Side-chain replacements in a minibinder against a Bacillus phage protein

The target was a phage protein from Bacillus, possibly a single domain of it.

Target sequence: MDILGLDPRALATLGALEYTNRRNKLIEDSEKNIYECKEIKEILQSLPKEKQIEVLENQAHFEAVAKMIEQNNLILLEQMKALQLIQK

Starting binder sequence: NKVKDIDELLAEIEEALENGDVEFLKKLFELEFTPKQKKKLIRFLKRIGRKIFKGSERATKEVAKQLEKSSIKDLIEFLIPLAIILPIYPAN

The predicted pose of the binder on its target:
């Protein structure tokens, strides 16, 4: 309550949830041959299955970190406005 | 492997989360949840989330949205890292 942004417990929880959901979505989509674009499909399908999963897990990991940063930044902005440190 | 008493199971899950009992949580994958039981699990996790994200309505709502769209498999998988996080970072 008395820190800016999310505390470490909250950040780790948000990241874990985002990673879990995103990882499973990416893997499920790849099993249905659903990819963001043709180029990504060709690159992934050229790899052994185990390597494909590793690439998708790495993608989900970085996206979860980006989500943590995005949410923390939005919360910081809201806190700074509430404290009248910046104008809305 | 059907869930007999969802309310008792949720109490056991809460205790497992507090104690980091990952082995108990792994057994949940063997259970079959009805849609009603899944909804109760989501409500339980939203309650946990409100405590974790109490300083931010934005984060609370974002987590709630993600929980609502999660499959039962996703929800159970999420419990494992949650059981690691919660004992490491005690509640404020």
């Amino acid at each position: 309550m008395d820190i800016l942004g999310l505390d470490p417990r909250a950040l780790a929880t948000l990241g874990a949830l985002e990673y879990t959901n995103r990882r499973n979505k990416l893997i499920e989509d790849s099993e249905k041959n659903i990819y963001e674009c043709k180029e990504i499909k060709e690159i992934l399908q050229s790899l052994p299955k185990e390597k494909q999963i590793e690439v998708l897990e790495n993608q989900a990991h970085f996206e979860a970190v980006a989500k943590m940063i995005e949410q923390n930044n939005l919360i910081l902005l809201e806190q700074m406005k509430a404290l009248q440190l910046i104008q809305k | 492997n059907k869930v007999k008493d969802i309310d008792e199971l949720l109490a056991e899950i809460e205790e497992a989360l507090e104690n980091g009992d990952v082995e108990f949580l792994k057994k949940l994958f063997e259970l079959e949840f009805t849609p009603k039981q899944k909804k109760k699990l989501i409500r339980f996790l939203k309650r946990i989330g409100r405590k974790i994200f109490k300083g931010s309505e934005r984060a609370t709502k974002e987590v709630a949205k993600q929980l609502e769209k999660s499959s039962i498999k996703d929800l159970i998988e999420f419990l494992i890292p949650l059981a690691i996080i919660l004992p490491i970072y005690p509640a404020n």

All structures and binding effects described here were predicted by a model, and experiments might show otherwise.

Trial 1. The binder replacement D74T, in helix 5, was predicted to be beneficial. D74 had hydrogen-bonded to target N24. Threonine kept that bond and also lay against target T20 and N21, while binder N92 lost its hydrogen bond to target D7. A small, uncharged hydroxyl side chain probably suited this polar patch better than a carboxylate, which is costly to shield from water. This design became the template, the running best on which further replacements were made and against which they were compared.

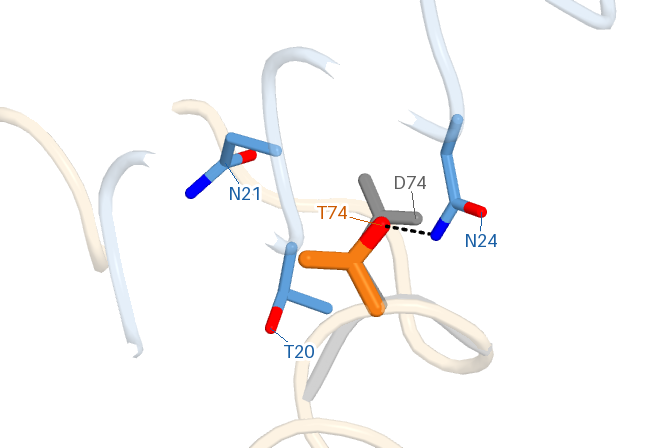
D74T beside target T20, N21 and N24, with the old side chain in gray, the new one in orange and target residues in blue. These views use one predicted model apiece and draw its polar contacts as dashes; the text goes by what most predictions agree on, which may be fewer bonds.

Trial 2. Together, V63F and A91D were expected to help. In helix 4, V63 had contacted target L17, and the larger phenylalanine reached T13 as well. Near the binder's C terminus, A91 had only grazed target R9, whereas aspartate formed a salt bridge with it. Either the wider nonpolar coverage or the charge pairing could have accounted for the gain. Both replacements entered the template.

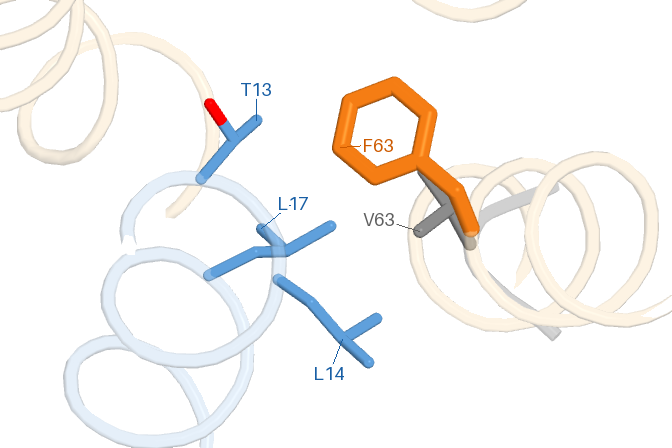
V63F with target T13, L14 and L17.

Trial 3. L67I was predicted to be neutral. Both side chains rested against target L17 from helix 4, and binder D91 made additional contact with target R9. The position apparently accepted either branching pattern in a hydrophobic residue of this size. The template kept L67.

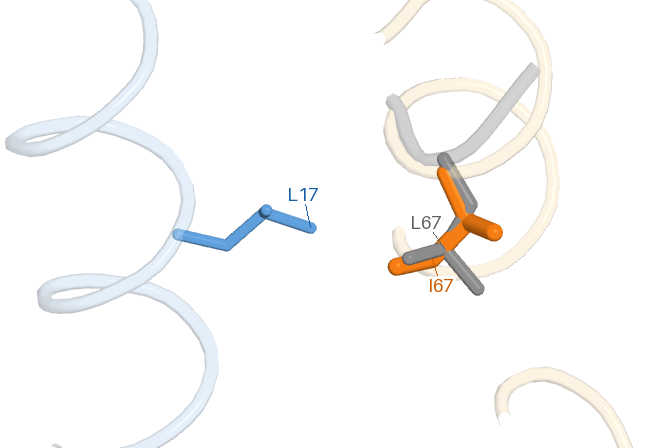
L67I next to target L17.

Trial 4. A11E left the design level with the template by the score. Neither residue at this helix 1 position made steady contact with the target, so the added charge had no partner across the interface. It was not adopted.

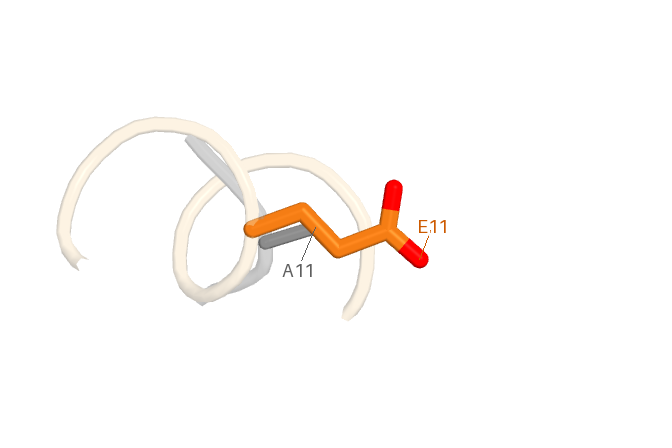
A11E, with no target residue near enough to be drawn.

Trial 5. The pair S70A and F78Y was predicted to destabilize the complex. Alanine removed the hydrogen bond from loop residue S70 to target N21. In helix 5, F78 had covered target A16 and L17; tyrosine kept L17 but left A16 for T20 and N21, hydrogen-bonding to the latter. Binder A59, E62 and F63 also lost their packing with target L6, Q71 and T13, respectively. Accommodating the tyrosine hydroxyl may have disturbed the fit of helix 4, although this trial alone could not separate the replacements. Both were dropped.

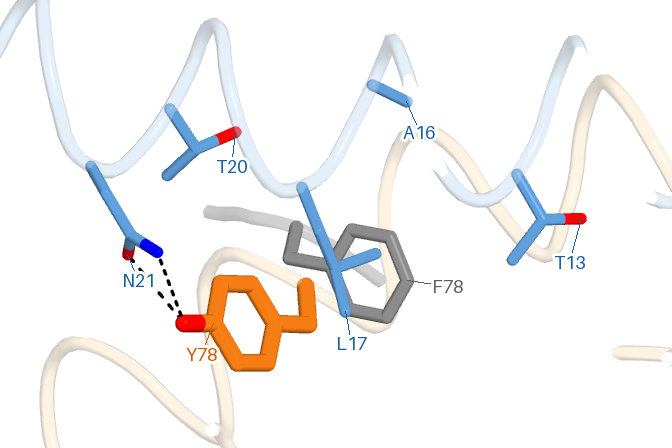
F78Y among target T13, A16, L17, T20 and N21.

Trial 6. F78M on its own was inferior by the score. Methionine retained the contact with target L17 but not the one with A16, and new packing between binder L82 and target T13 did not compensate. A flexible chain presumably covered this nonpolar face of the target helix less well than a flat, rigid ring. F78 stayed.

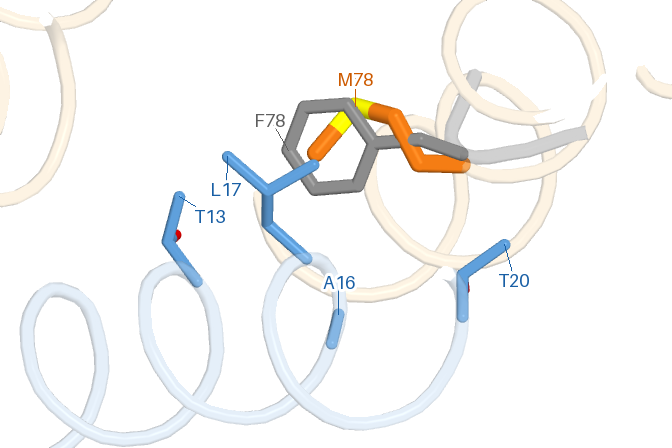
F78M facing target T13, A16, L17 and T20.

Trial 7. Combining L67Q with F78M was predicted to be strongly deleterious. Glutamine kept only a trace of leucine's contact with target L17. Methionine this time reached target A16, L17 and T20, and binder L82 again met T13, but binder A59, E62 and F63 lost the same packing as in trial 5. The decline was larger than for F78M alone, which suggested that a polar amide at 67 added a penalty beside the hydrophobic L17. The template was unchanged.

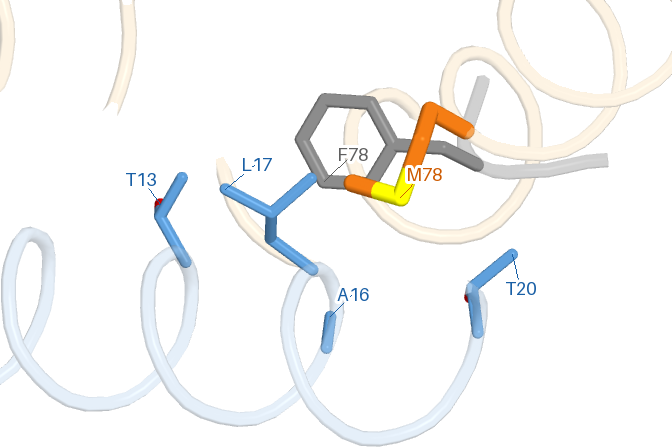
F78M, in the design also carrying L67Q, with target T13, A16, L17 and T20.

Trial 8. I48L was expected neither to help nor to hurt. This helix 3 position had no lasting contact with the target before or after the exchange of one hydrophobic isomer for another. I48 was retained.

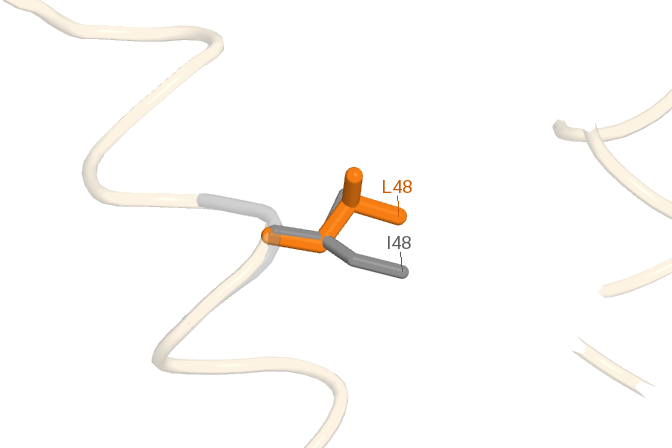
I48L, with no target residue within drawing range.

Trial 9. The predicted effect of E57D with S70A was neutral. Position 57, in helix 4, stayed clear of the target. A70 lost the serine's hydrogen bond to target N21, but binder Q66 gained hydrogen bonds to that residue, including one involving the backbone. Binder E62 also came close to the like-charged target E18. Q66 may have made up for the missing hydroxyl, and the tolerance of S70A here pointed to F78Y as the likelier liability in trial 5. Neither replacement was kept.

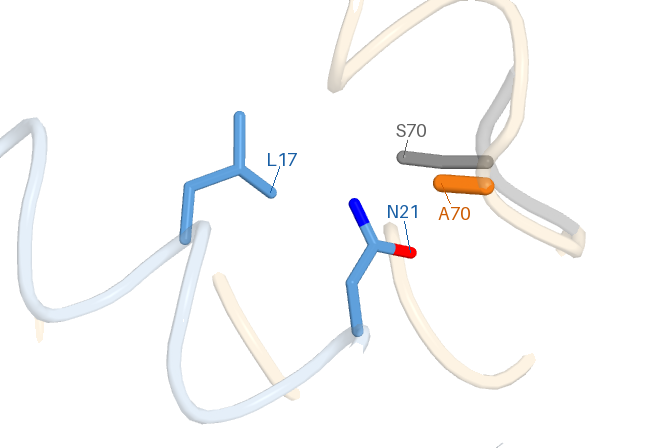
S70A near target L17 and N21.

Trial 10. R58L, K73E and E77M were jointly expected to hurt. From helix 4, R58 had lain along target L74 and E78 and formed a salt bridge with the latter; leucine kept only L74. In helix 5, E73 lost the lysine's faint contact with target N24. M77 touched target T20 but gave up the glutamate's salt bridge to R23 and hydrogen bond to N24. Binder I85 also lost contact with target R9. Removing charge pairs at separate sites was a plausible cause, though no single replacement could be blamed. All were discarded.

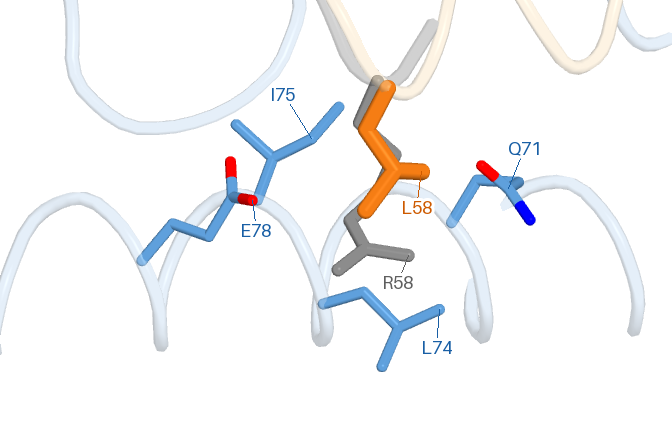
R58L with target Q71, L74, I75 and E78.

Trial 11. E62L with Y89K came out about even with the template by the score. L62, in helix 4, exchanged a salt bridge to target K67 for contact with L14 while keeping Q71, and binder F63 also reached L14. Loop residue Y89 had rested on target P8 and R9, with a backbone hydrogen bond to R9. Lysine made no steady contact, and the salt bridge from binder D91 to R9 disappeared. Better burial of L14 may have offset these losses, or the lost contacts may have contributed little. The pair was not carried forward.

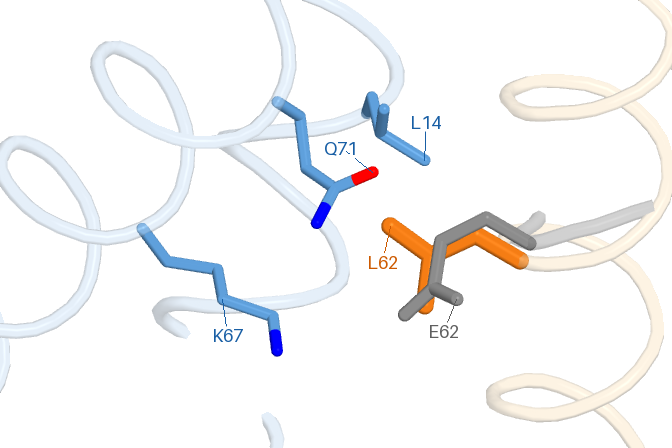
E62L beside target L14, K67 and Q71.

Trial 12. F53W with E62L was predicted to be deleterious. In helix 3, F53 had fitted against target A10, T13 and L14, and tryptophan lost L14. L62 behaved as in trial 11, binder F63 again reached target L14, and Y89 gained target A12. However, binder R58, A59 and I85 lost their packing with target E78, L6 and R9, respectively. Since E62L had been tolerated in another pairing, the bulky indole was the likelier cause, perhaps by displacing its neighbors. The template stood.

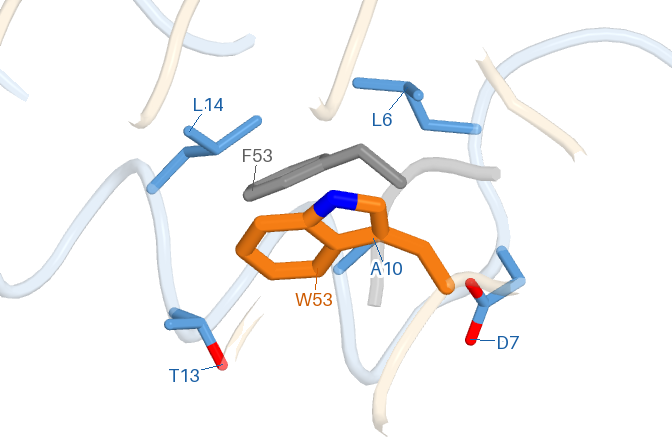
F53W among target L6, D7, A10, T13 and L14.

Trial 13. A design carrying L82F, I85F and Y89W was inferior by the score. In helix 5, F82 firmed up a marginal contact with target T13, and F85 kept A12 while exchanging R9 for T13 and A16. W89 contacted target R9 and A10 but lost P8 and the backbone hydrogen bond. Elsewhere, binder F53 gained target L6, and E62 and F63 gained L14, but I52 and F63 lost T13 and D91 lost its salt bridge. The enlarged side chains may have crowded established contacts away from T13, though their separate effects were unresolved. None was adopted.

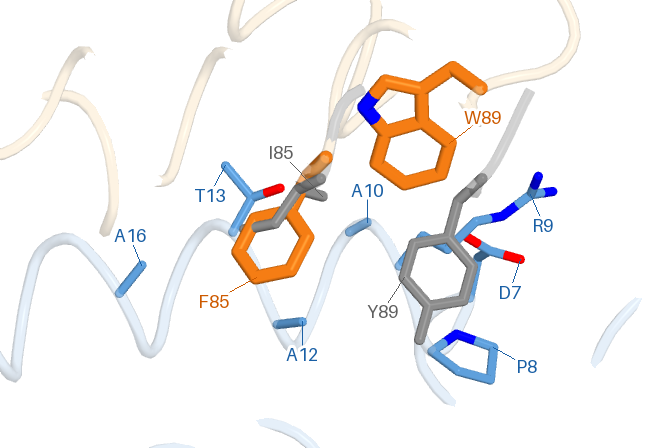
I85F and Y89W with target D7, P8, R9, A10, A12, T13 and A16.

Trial 14. Y89F was predicted to leave the stability of the complex essentially unchanged. Phenylalanine preserved the contacts with target P8 and R9 and the backbone hydrogen bond to R9, so the tyrosine hydroxyl appeared dispensable. Y89 remained in the template.

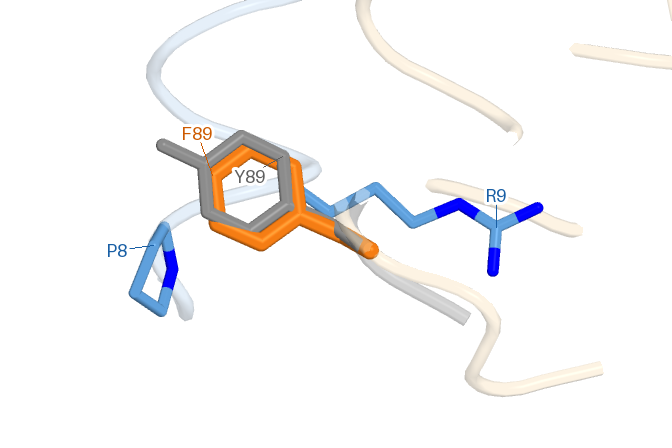
Y89F against target P8 and R9.

Trial 15. For T74S, the prediction was neutral. Serine gave up threonine's packing with target T20 and N21 but hydrogen-bonded to both N21 and N24, and binder D91 added contact with target R9. This supported the reading that a small, uncharged hydrogen-bonding group mattered more at 74 than the methyl group did. T74 was kept.

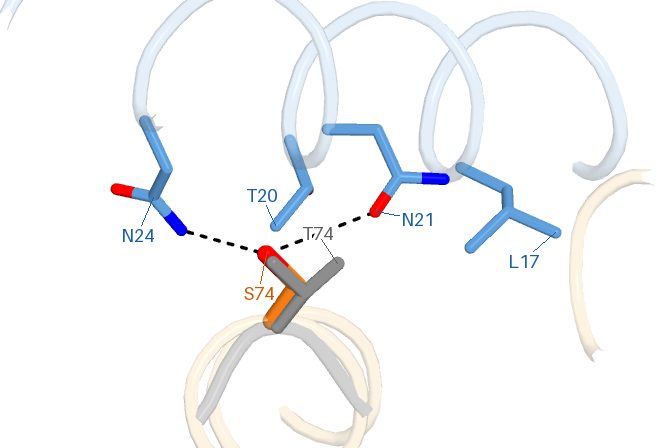
T74S with target L17, T20, N21 and N24.

Trial 16. F29K, S56N and P81H together were predicted to stabilize the complex. Position 29, in helix 2, had no steady target contact in either form. Loop residue S56 had only brushed target L6 and I75, whereas the larger asparagine settled against both. In helix 5, P81 had contacted target A16, and histidine merely skimmed A16, Y19 and T20. Binder K54 gained a salt bridge to target D7, E62 reached L14 and F78 reached T13, while I85 lost R9. The closer fit of the loop was one possible explanation, but effects within the binder, such as removing a helical proline, could also have contributed. All three replacements entered the template.

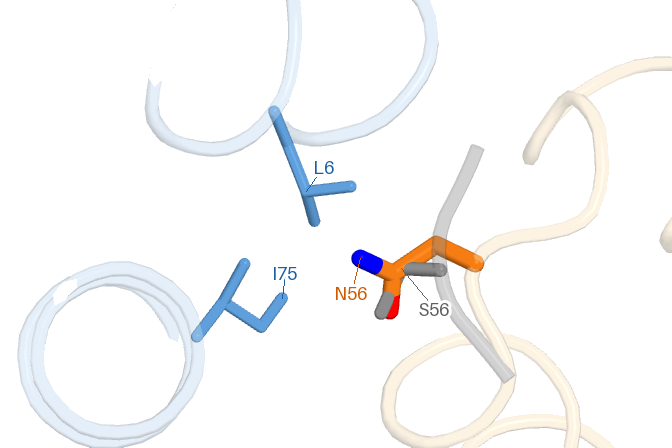
S56N beside target L6 and I75.

Trial 17. T74Y was expected to hurt. Tyrosine extended along the target to E28 and hydrogen-bonded to it, while touching N21 and N24. It lost threonine's contact with T20 and hydrogen bond to N24, and binder F78 lost target T13. The ring was probably too long for a site where threonine and serine had bonded to N24 at close range. The template kept T74.

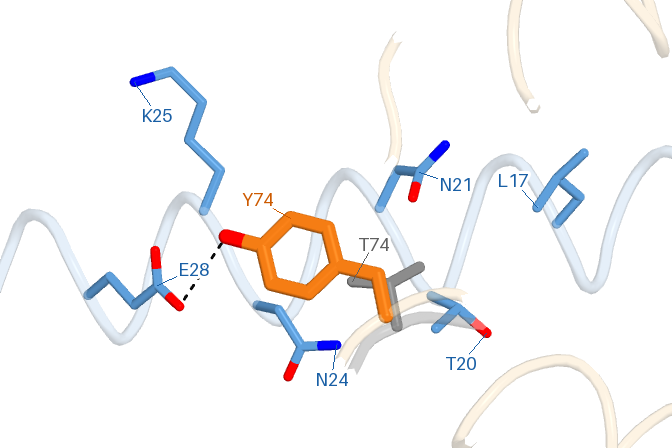
T74Y with target L17, T20, N21, N24, K25 and E28.

Trial 18. K69H was neither superior nor inferior by the score. Lysine and histidine at this helix 4 position each made only glancing contact with target N21, so little changed at the interface. K69 stayed.

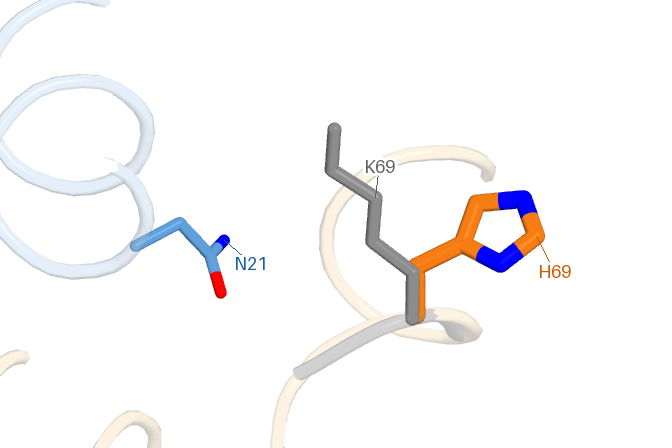
K69H near target N21.

Trial 19. N56K with Y89F was predicted to be neutral. Lysine maintained the contacts with target L6 and I75 and added a hydrogen bond to the backbone of G5. F89 covered target P8, R9 and A12 as tyrosine had, and gained a backbone hydrogen bond to R9. Binder I52 gained contact with R9 and L86 a backbone hydrogen bond to it, while E62 lost target L14. The added bonds brought no evident benefit, and neither replacement was adopted.

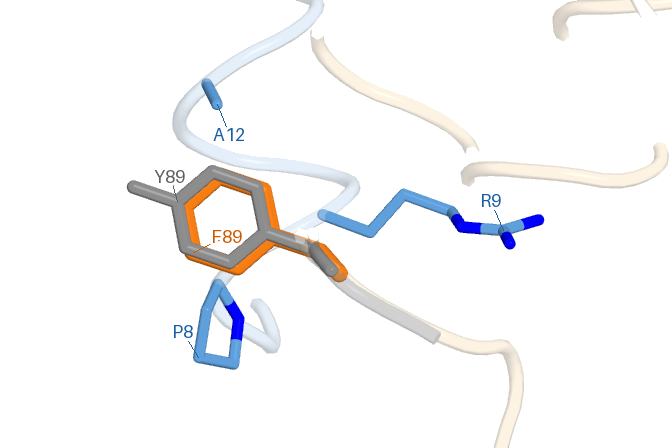
Y89F, in the design also carrying N56K, with target P8, R9 and A12.

The best design overall was the template from trial 16, carrying F29K, S56N, V63F, D74T, P81H and A91D. It was far superior to the starting binder by the score, and its interface was predicted with confidence.

Final binder sequence: NKVKDIDELLAEIEEALENGDVEFLKKLKELEFTPKQKKKLIRFLKRIGRKIFKGNERATKEFAKQLEKSSIKTLIEFLIHLAIILPIYPDN

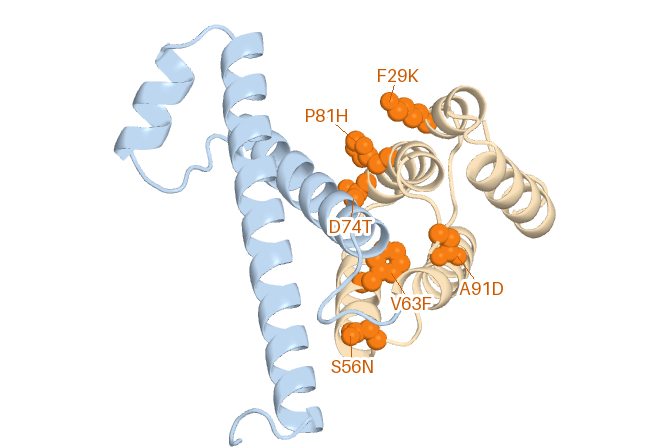
The whole final complex, with the target in pale blue, the binder in pale orange and side chains that differ from the start as orange spheres.

The predictions favored a hydrophobic core over target A10, T13, L14, A16 and L17, supplied mainly by binder I52, F53, F63, L67 and F78 and extended toward target P8, R9 and A12 by I85, L86 and Y89. Phenylalanine was preferred to methionine at 78, and probably to tyrosine there and to tryptophan at 53. Position 67 accepted leucine or isoleucine, whereas glutamine appeared costly. Position 89 was more permissive.

Around this core, the favored design placed polar side chains. Position 74 called for threonine or serine beside target N21 and N24, supported by binder Q66, S70 and E77, and asparagine or lysine at 56 covered target L6 and I75. Binder K54, R58 and E62 paired with target D7, E78 and K67, respectively, although E62 appeared replaceable, and the salt bridge from D91 was not a steady part of the final interface. The predictions argued against aspartate or tyrosine at 74, against enlarging 82, 85 and 89 together, and against the combined change that removed the charges at 58 and 77 and reversed the one at 73.